The target is a bacterial ATP-binding protein.

Target sequence: MEKEIRISNNLNEIVVLASFIEELGEELSLPAETVMNINLALEEAVANIIMYAYPPKEQHIILLKVTSTEKQLIFLLTDKGASFDPTQVEEVDITLPIEERPIGGLGIFLIRSIMNEISYQRIDNENRLIMKKDI

Starting minibinder: SKEKYERTKSILEDLLESFSKPVHDILMKHDADNGIHSPELSPGSQAFLDAFEARSRRRDQIVLDNVAAAQ

This is the structural model for those sequences.
């Protein structure tokens, strides 16, 4: 099975994304805990793109493609914004005061905790973030 | 519209509340993997949770401000 959703470069779209993932979970009969974890990881990933990949107030499209197999969900996020590799953001050191932590480090920590695999490519002026979740 | 603003606010509050358990569970596992076996989060993990919630509220407020500005 393969599905996709187009998300404009606007934080309001996180609400639309949450609904899309809830519907996917129902269609695939995923446990509620799995759906909540996926929503959390994808919200962090999409918010990072919106916050860091574009100049403020520019309109852009983020594409999320979801491929399901019997064993995995594969999420592909693509955008044509500025090059931004979230996997290279320094992981948060939870022993540091909150003021000293990298702004993006909370998100990548959560994404890596939830997803079994994460990889990034920059191809043809597109950012491609691939995240895989065992199901 | 005012109805859109209130509906969006409710959805965002529900989403943030729904993430509390997943984030807490992730942090408890992280503590255990680092040899900290306690019924409570370590101070560092508690600070992470507090930071996550604060950042989430700031992002939610940006969304609500955008809805208000769009009329």
């Amino acid at each position: 099975m393969e599905k996709e959703i187009r998300i404009s470069n606007n934080l309001n779209e996180i609400v639309v994304l949450a609904s899309f993932i809830e519907e996917l979970g129902e269609e695939l009969s995923l446990p509620a805990e799995t759906v909540m974890n996926i929503n959390l990881a994808l919200e962090e990933a999409v918010a990072n793109i919106i916050m860091y990949a574009y100049p403020p107030k520019e309109q852009h499209i983020i594409l999320l493609k979801v491929t399901s197999t019997e064993k995995q969900l594969i999420f592909l996020l693509t955008d044509k914004g500025a090059s931004f590799d979230p996997t290279q953001v320094e992981e948060v050191d939870i022993t540091l005061p909150i003021e000293e932590r990298p702004i993006g480090g909370l998100g990548i920590f959560l994404i890596r905790s939830i997803m079994n695999e994460i990889s990034y490519q920059r191809i043809d002026n597109e950012n491609r973030l691939i995240m895989k979740k065992d199901i | 519209s005012k109805e859109k603003y209130e509906r969006t606010k409710s959805i965002l509050e529900d989403l943030l509340e729904s993430f509390s358990k997943p984030v807490h569970d992730i942090l408890m596992k992280h503590d255990a993997d680092n040899g900290i076996h306690s019924p409570e989060l370590s101070p560092g993990s508690q600070a992470f949770l507090d930071a996550f919630e604060a950042r989430s509220r700031r992002r939610d407020q940006i969304v609500l401000d955008n809805v208000a500005a769009a009329q």

All structures and binding effects described here were computed, and none was measured.

## Trial 1: E53Q

E53Q, in the binder's second helix, was predicted to bind far worse than the starting design, which remained the parent. Neither side chain held a lasting contact with the target. Elsewhere, binder F19 and P22 gained contact with target M36 and L40 respectively, while binder I26 lost target L110. These shifts do not readily explain so large a drop.

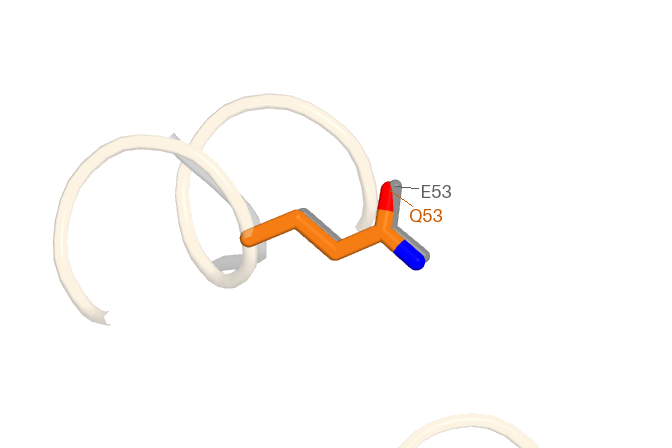
E53Q, with no target residue near enough to draw; close-ups show the old side chain in gray, the new one in orange and target residues in blue. Throughout, dashed lines are the polar contacts of just the one model drawn; the description keeps to bonds found in a majority of the models.

## Trial 2: P22S

With P22S in the first helix, the design was predicted to bind better and became the parent. Proline had only grazed target M36, N37 and L40, whereas serine formed a hydrogen bond to N37. That bond, and perhaps relief of the strain proline puts on a helix, may have outweighed the packing lost at binder L12, V23 and I26.

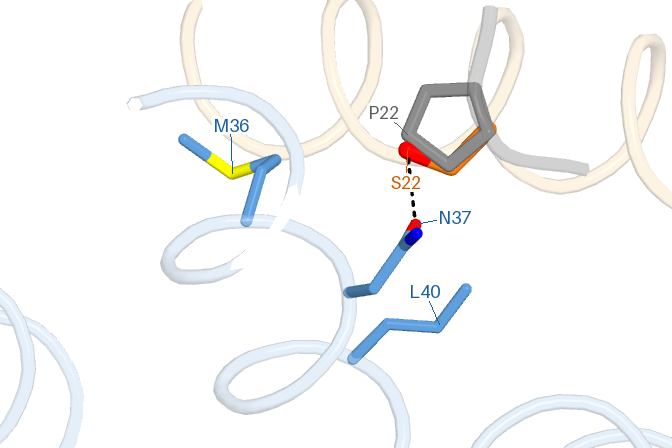
P22S with target M36, N37 and L40.

## Trial 3: V23M

The first-helix substitution V23M was predicted to bind far worse and was dropped. Valine had rested against target L110. With methionine, the complex could not be modelled reliably, so the new contacts are unknown. The longer side chain may have needed more room than this site offered.

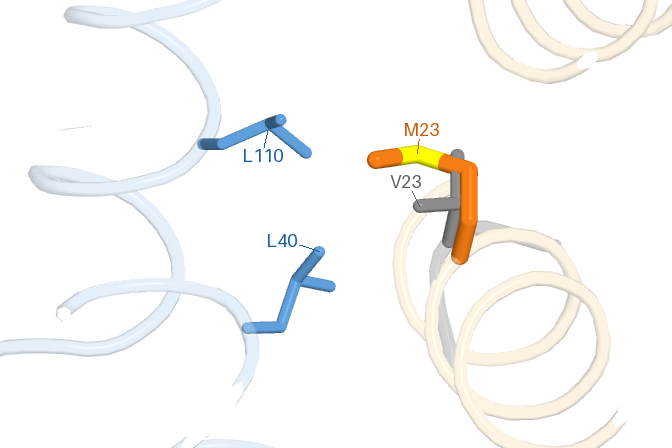
V23M with target L40 and L110.

## Trial 4: A47Y

A47Y, in the second helix, left predicted binding about the same, and the parent was kept. Alanine's backbone had hydrogen-bonded to target R101, while tyrosine instead leaned on target I98. Trading a polar contact for a hydrophobic one apparently brought no net gain.

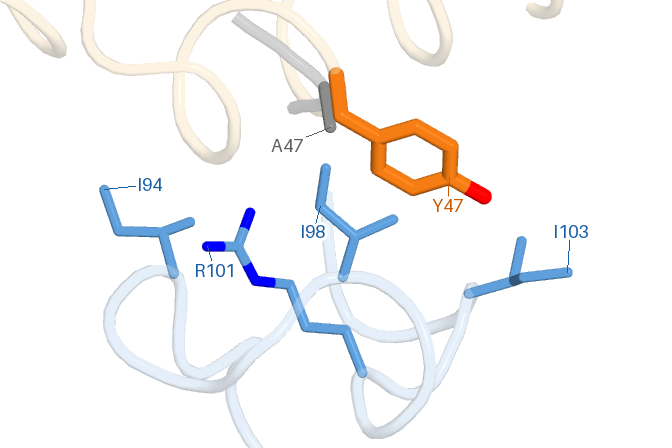
A47Y with target I94, I98, R101 and I103.

## Trial 5: F19L

The design carrying F19L was predicted to bind worse and was set aside. From the first helix, phenylalanine had spanned target M36, N39, L40 and E43, but leucine reached only N39 and L40. Binder V23 picked up target L40, while binder I11, I26 and R59 lost contacts. Leucine was probably too small to cover the surface that the ring had.

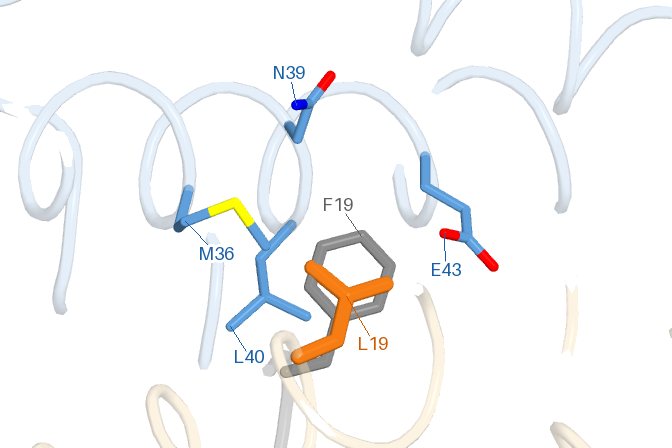
F19L with target M36, N39, L40 and E43.

## Trial 6: S45I

S45I, in the second helix, was predicted to bind far worse, so the parent stood. Serine had brushed target I94, and isoleucine made fuller contact with it. The contacts do not account for this result, which shows that added hydrophobic packing need not improve a prediction.

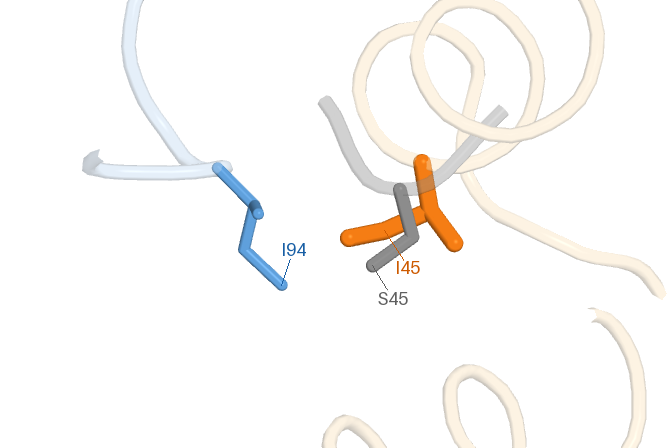
S45I with target I94.

## Trial 7: F52H

Predicted binding became far worse with F52H, which was not kept. This second-helix phenylalanine had nestled against target L40 and L110. Histidine made only glancing contact with those leucines and with target E44 and L106. A smaller, more polar ring probably filled this hydrophobic site poorly.

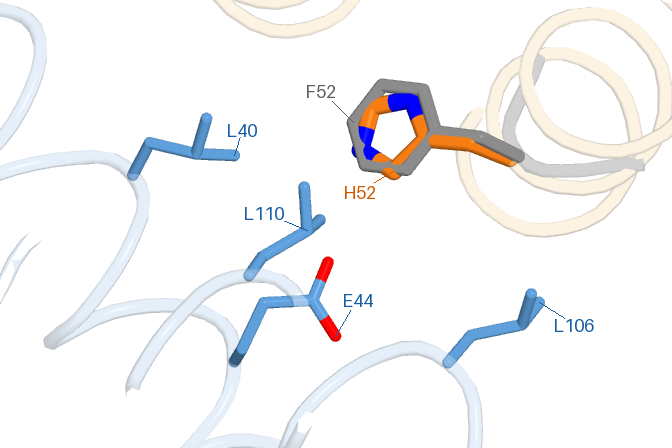
F52H with target L40, E44, L106 and L110.

## Trial 8: V67I

V67I was predicted to bind about as well as the parent and was not adopted. Near the end of the second helix, valine and isoleucine both just skimmed target N12. At this edge of the interface, an extra carbon seemed to add little.

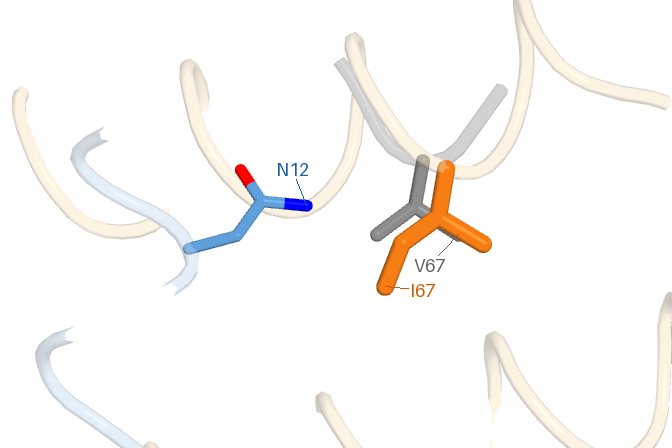
V67I with target N12.

## Trial 9: S18G

S18G, in the first helix, was predicted to bind better and joined P22S in the new parent. Serine had pressed against target M36, which glycine scarcely reached. Farther away, binder V63 gained contact with target I14, and binder N66 with target N12. Glycine usually destabilizes helices, but removing the side chain may have let the binder settle so that the end of its second helix fitted more closely.

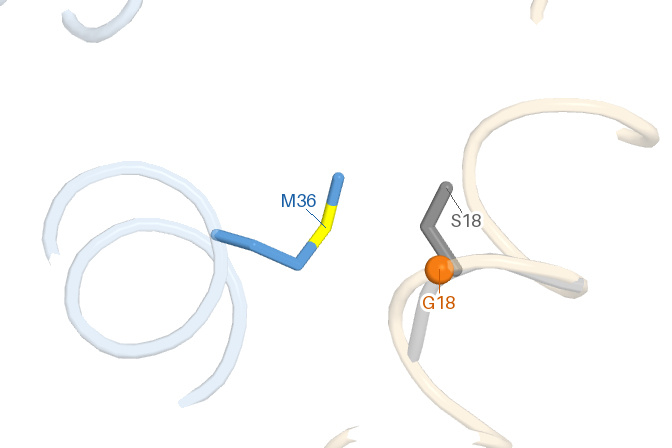
S18G with target M36.

## Trial 10: D60E

Predicted binding was essentially unchanged by D60E, and the parent stayed. This second-helix aspartate had sat near the like-charged target E43, whereas glutamate made no persistent target contact. Binder R59 gained a salt bridge to E43 and touched target L11 and I14. These changes looked favorable, and the contacts leave the lack of benefit unexplained.

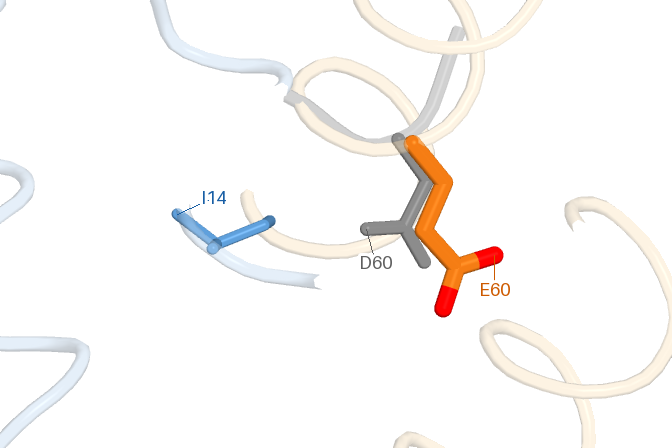
D60E with target I14.

## Trial 11: G44S

The G44S variant was predicted to bind much like the parent and was not carried forward. In the second helix, serine kept glycine's backbone hydrogen bond to target R101, bonded to the backbone of target I94 and touched target T95. A new hydrogen bond to a loop may do little more than replace one with water.

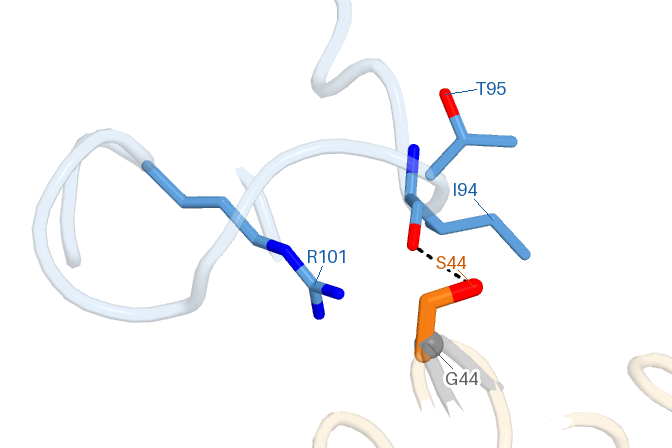
G44S with target I94, T95 and R101.

## Trial 12: H30Y

H30Y made no clear difference to predicted binding and was left out. Both histidine and tyrosine lay against target I94 and F109 from the first helix. Either flat ring appeared sufficient to cover this patch.

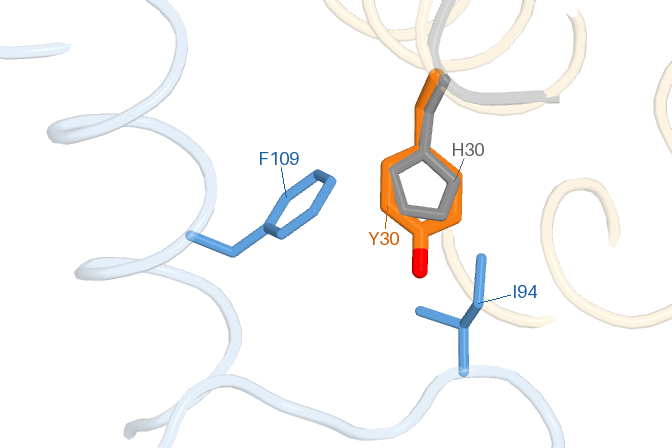
H30Y with target I94 and F109.

## Trial 13: L15G

L15G, in the first helix, was predicted to bind worse and was discarded. Leucine had contacted target A18, while glycine had no stable partner. Binder V63 also lost target I14, although binder V23 gained target L40. Deleting the side chain probably cost useful hydrophobic packing and may have loosened the helix.

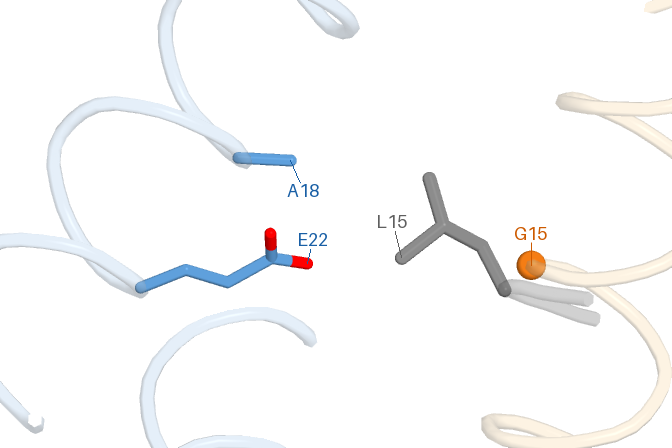
L15G with target A18 and E22.

## Trial 14: F52L

With F52L, the binder was predicted to bind far worse, and the parent was retained. Leucine kept phenylalanine's contact with target L110 but not with target L40. Binder N66 lost its packing against target N12, and binder R59 gained a salt bridge to target E43. Taken with F52H, this suggested that the site needed a side chain both large and nonpolar.

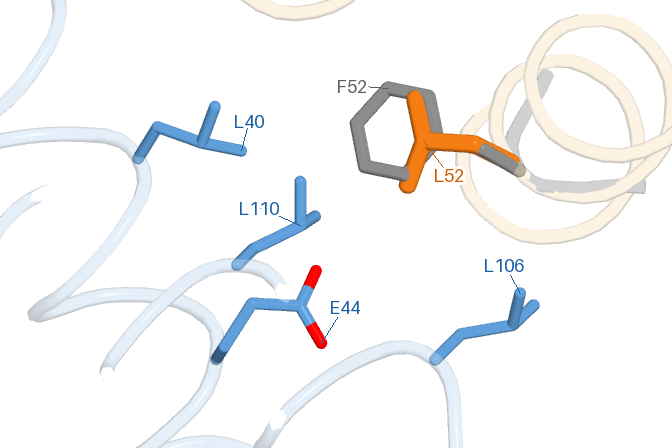
F52L with target L40, E44, L106 and L110.

## Trial 15: R55Q

R55Q, in the second helix, was predicted to bind about equally well and did not replace the parent. Arginine had formed a salt bridge with target E44 and lain against target L106. Glutamine offered only a hydrogen bond to E44, while binder R59 gained a salt bridge to target E43. Together these may have made up for the missing charge.

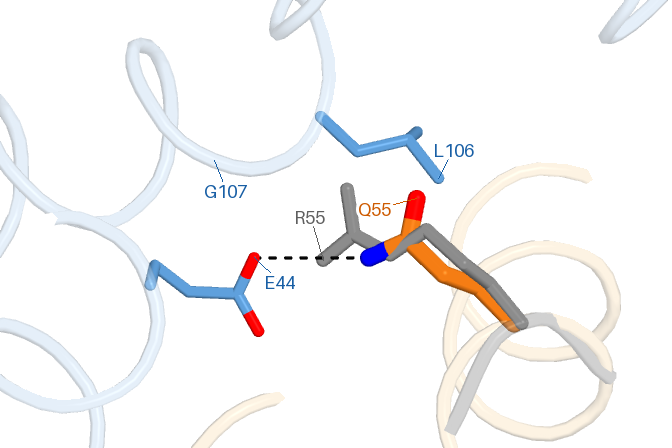
R55Q with target E44, L106 and G107.

## Trial 16: F19N

The F19N design was predicted to bind far worse and was rejected. Asparagine touched target L40 and hydrogen-bonded to target E43, but gave up phenylalanine's contacts with target M36 and N39. Binder V63 lost target I14, and binder D60 no longer sat near E43. As with leucine, reduced coverage was the likely cause, and asparagine's polarity may have deepened the loss.

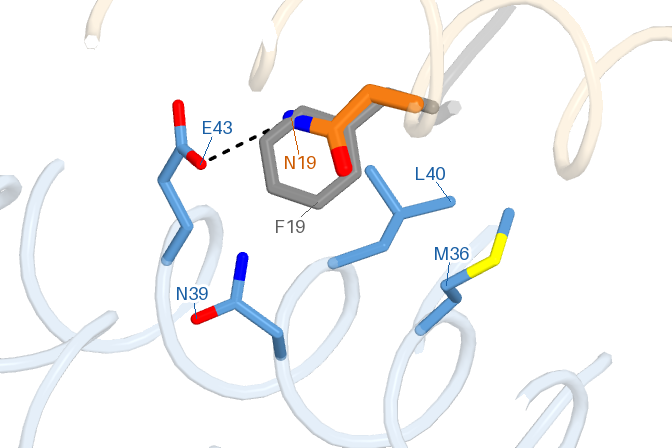
F19N with target M36, N39, L40 and E43.

## Trial 17: R55K

For R55K, predicted binding held roughly level, and the parent was unchanged. Lysine preserved the salt bridge to target E44 but not the contact with target L106. Binder R59 gained contacts with target L11 and E43, including a salt bridge to the latter. Like glutamine, lysine suggested that various polar partners for E44 could serve here.

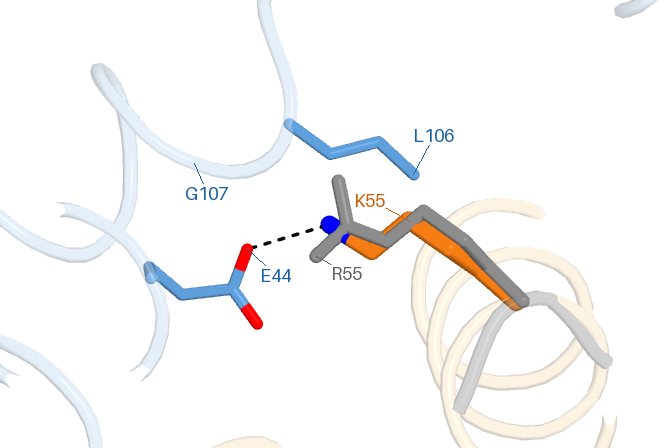
R55K with target E44, L106 and G107.

## Trial 18: L27R

L27R, in the first helix, was predicted to bind neither clearly better nor worse, and was not taken up. Arginine maintained leucine's contact with target F109, perhaps through the nonpolar stem of its side chain. Binder I26 regained target L110, and binder D60 was no longer close to target E43.

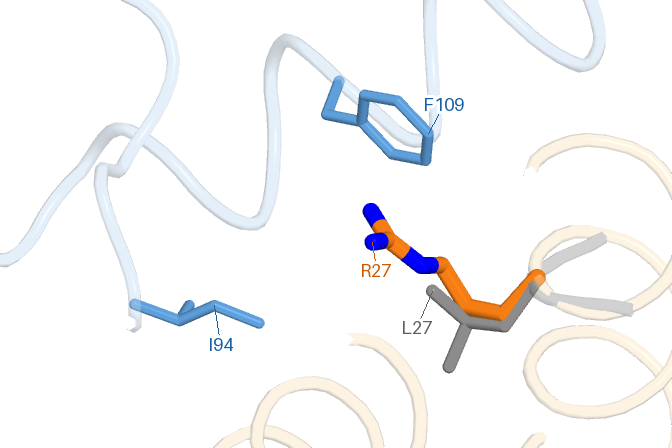
L27R with target I94 and F109.

## Trial 19: R59Y

R59Y left the design predicted to bind about as well as the parent, which was kept. This second-helix arginine had formed a salt bridge with target E44 and touched target A47, whereas tyrosine lay against target L11 and M51. Binder V63 lost target I14, and binder D60 ceased to neighbor target E43. The new hydrophobic contacts may have offset the lost salt bridge.

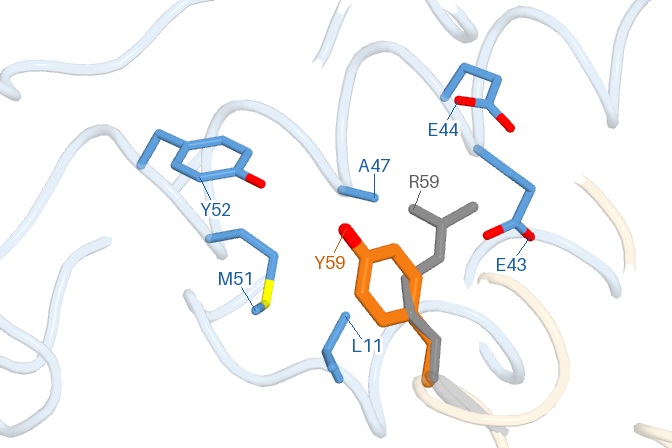
R59Y with target L11, E43, E44, A47, M51 and Y52.

## The resulting design

The best design carried P22S and S18G. It was predicted to bind far better than the starting design, with a confidently modelled interface.

Final sequence: SKEKYERTKSILEDLLEGFSKSVHDILMKHDADNGIHSPELSPGSQAFLDAFEARSRRRDQIVLDNVAAAQ

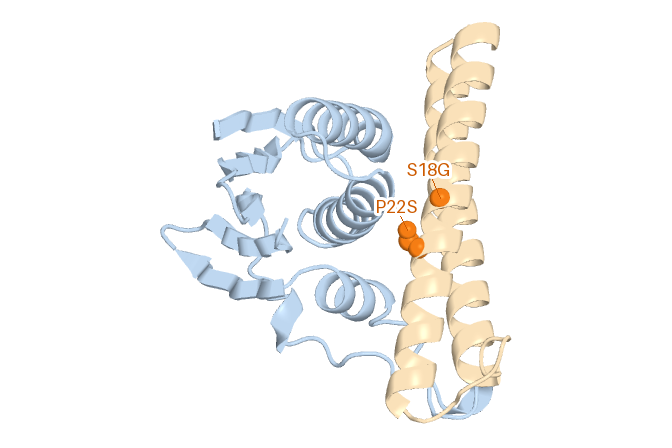
The whole final complex, with the target in pale blue, the binder in pale orange and the side chains that differ from the start as orange spheres.

## What this target wants from a binder

The predictions favor large nonpolar rings around target L40: binder F19 across target M36, N39, L40 and E43, and binder F52 against target L40 and L110. They also favor a compact valine at binder position 23 and a leucine at 15, over target A18. Binder F48 and I26 covered the hydrophobic surface around target F109, though neither was varied.

Beside target M36 and N37, the predictions favor small residues, with glycine at binder position 18 and a hydrogen-bonding serine at 22. Binder positions 27, 30, 55 and 59 were more tolerant, accepting alternatives that kept or replaced their contacts. Either salt bridge to target E44 could be given up individually.

The predictions argue against smaller or polar replacements for the binder's F19 and F52, methionine at 23 and glycine at 15. They also disfavor S45I and E53Q, for reasons the contacts did not reveal.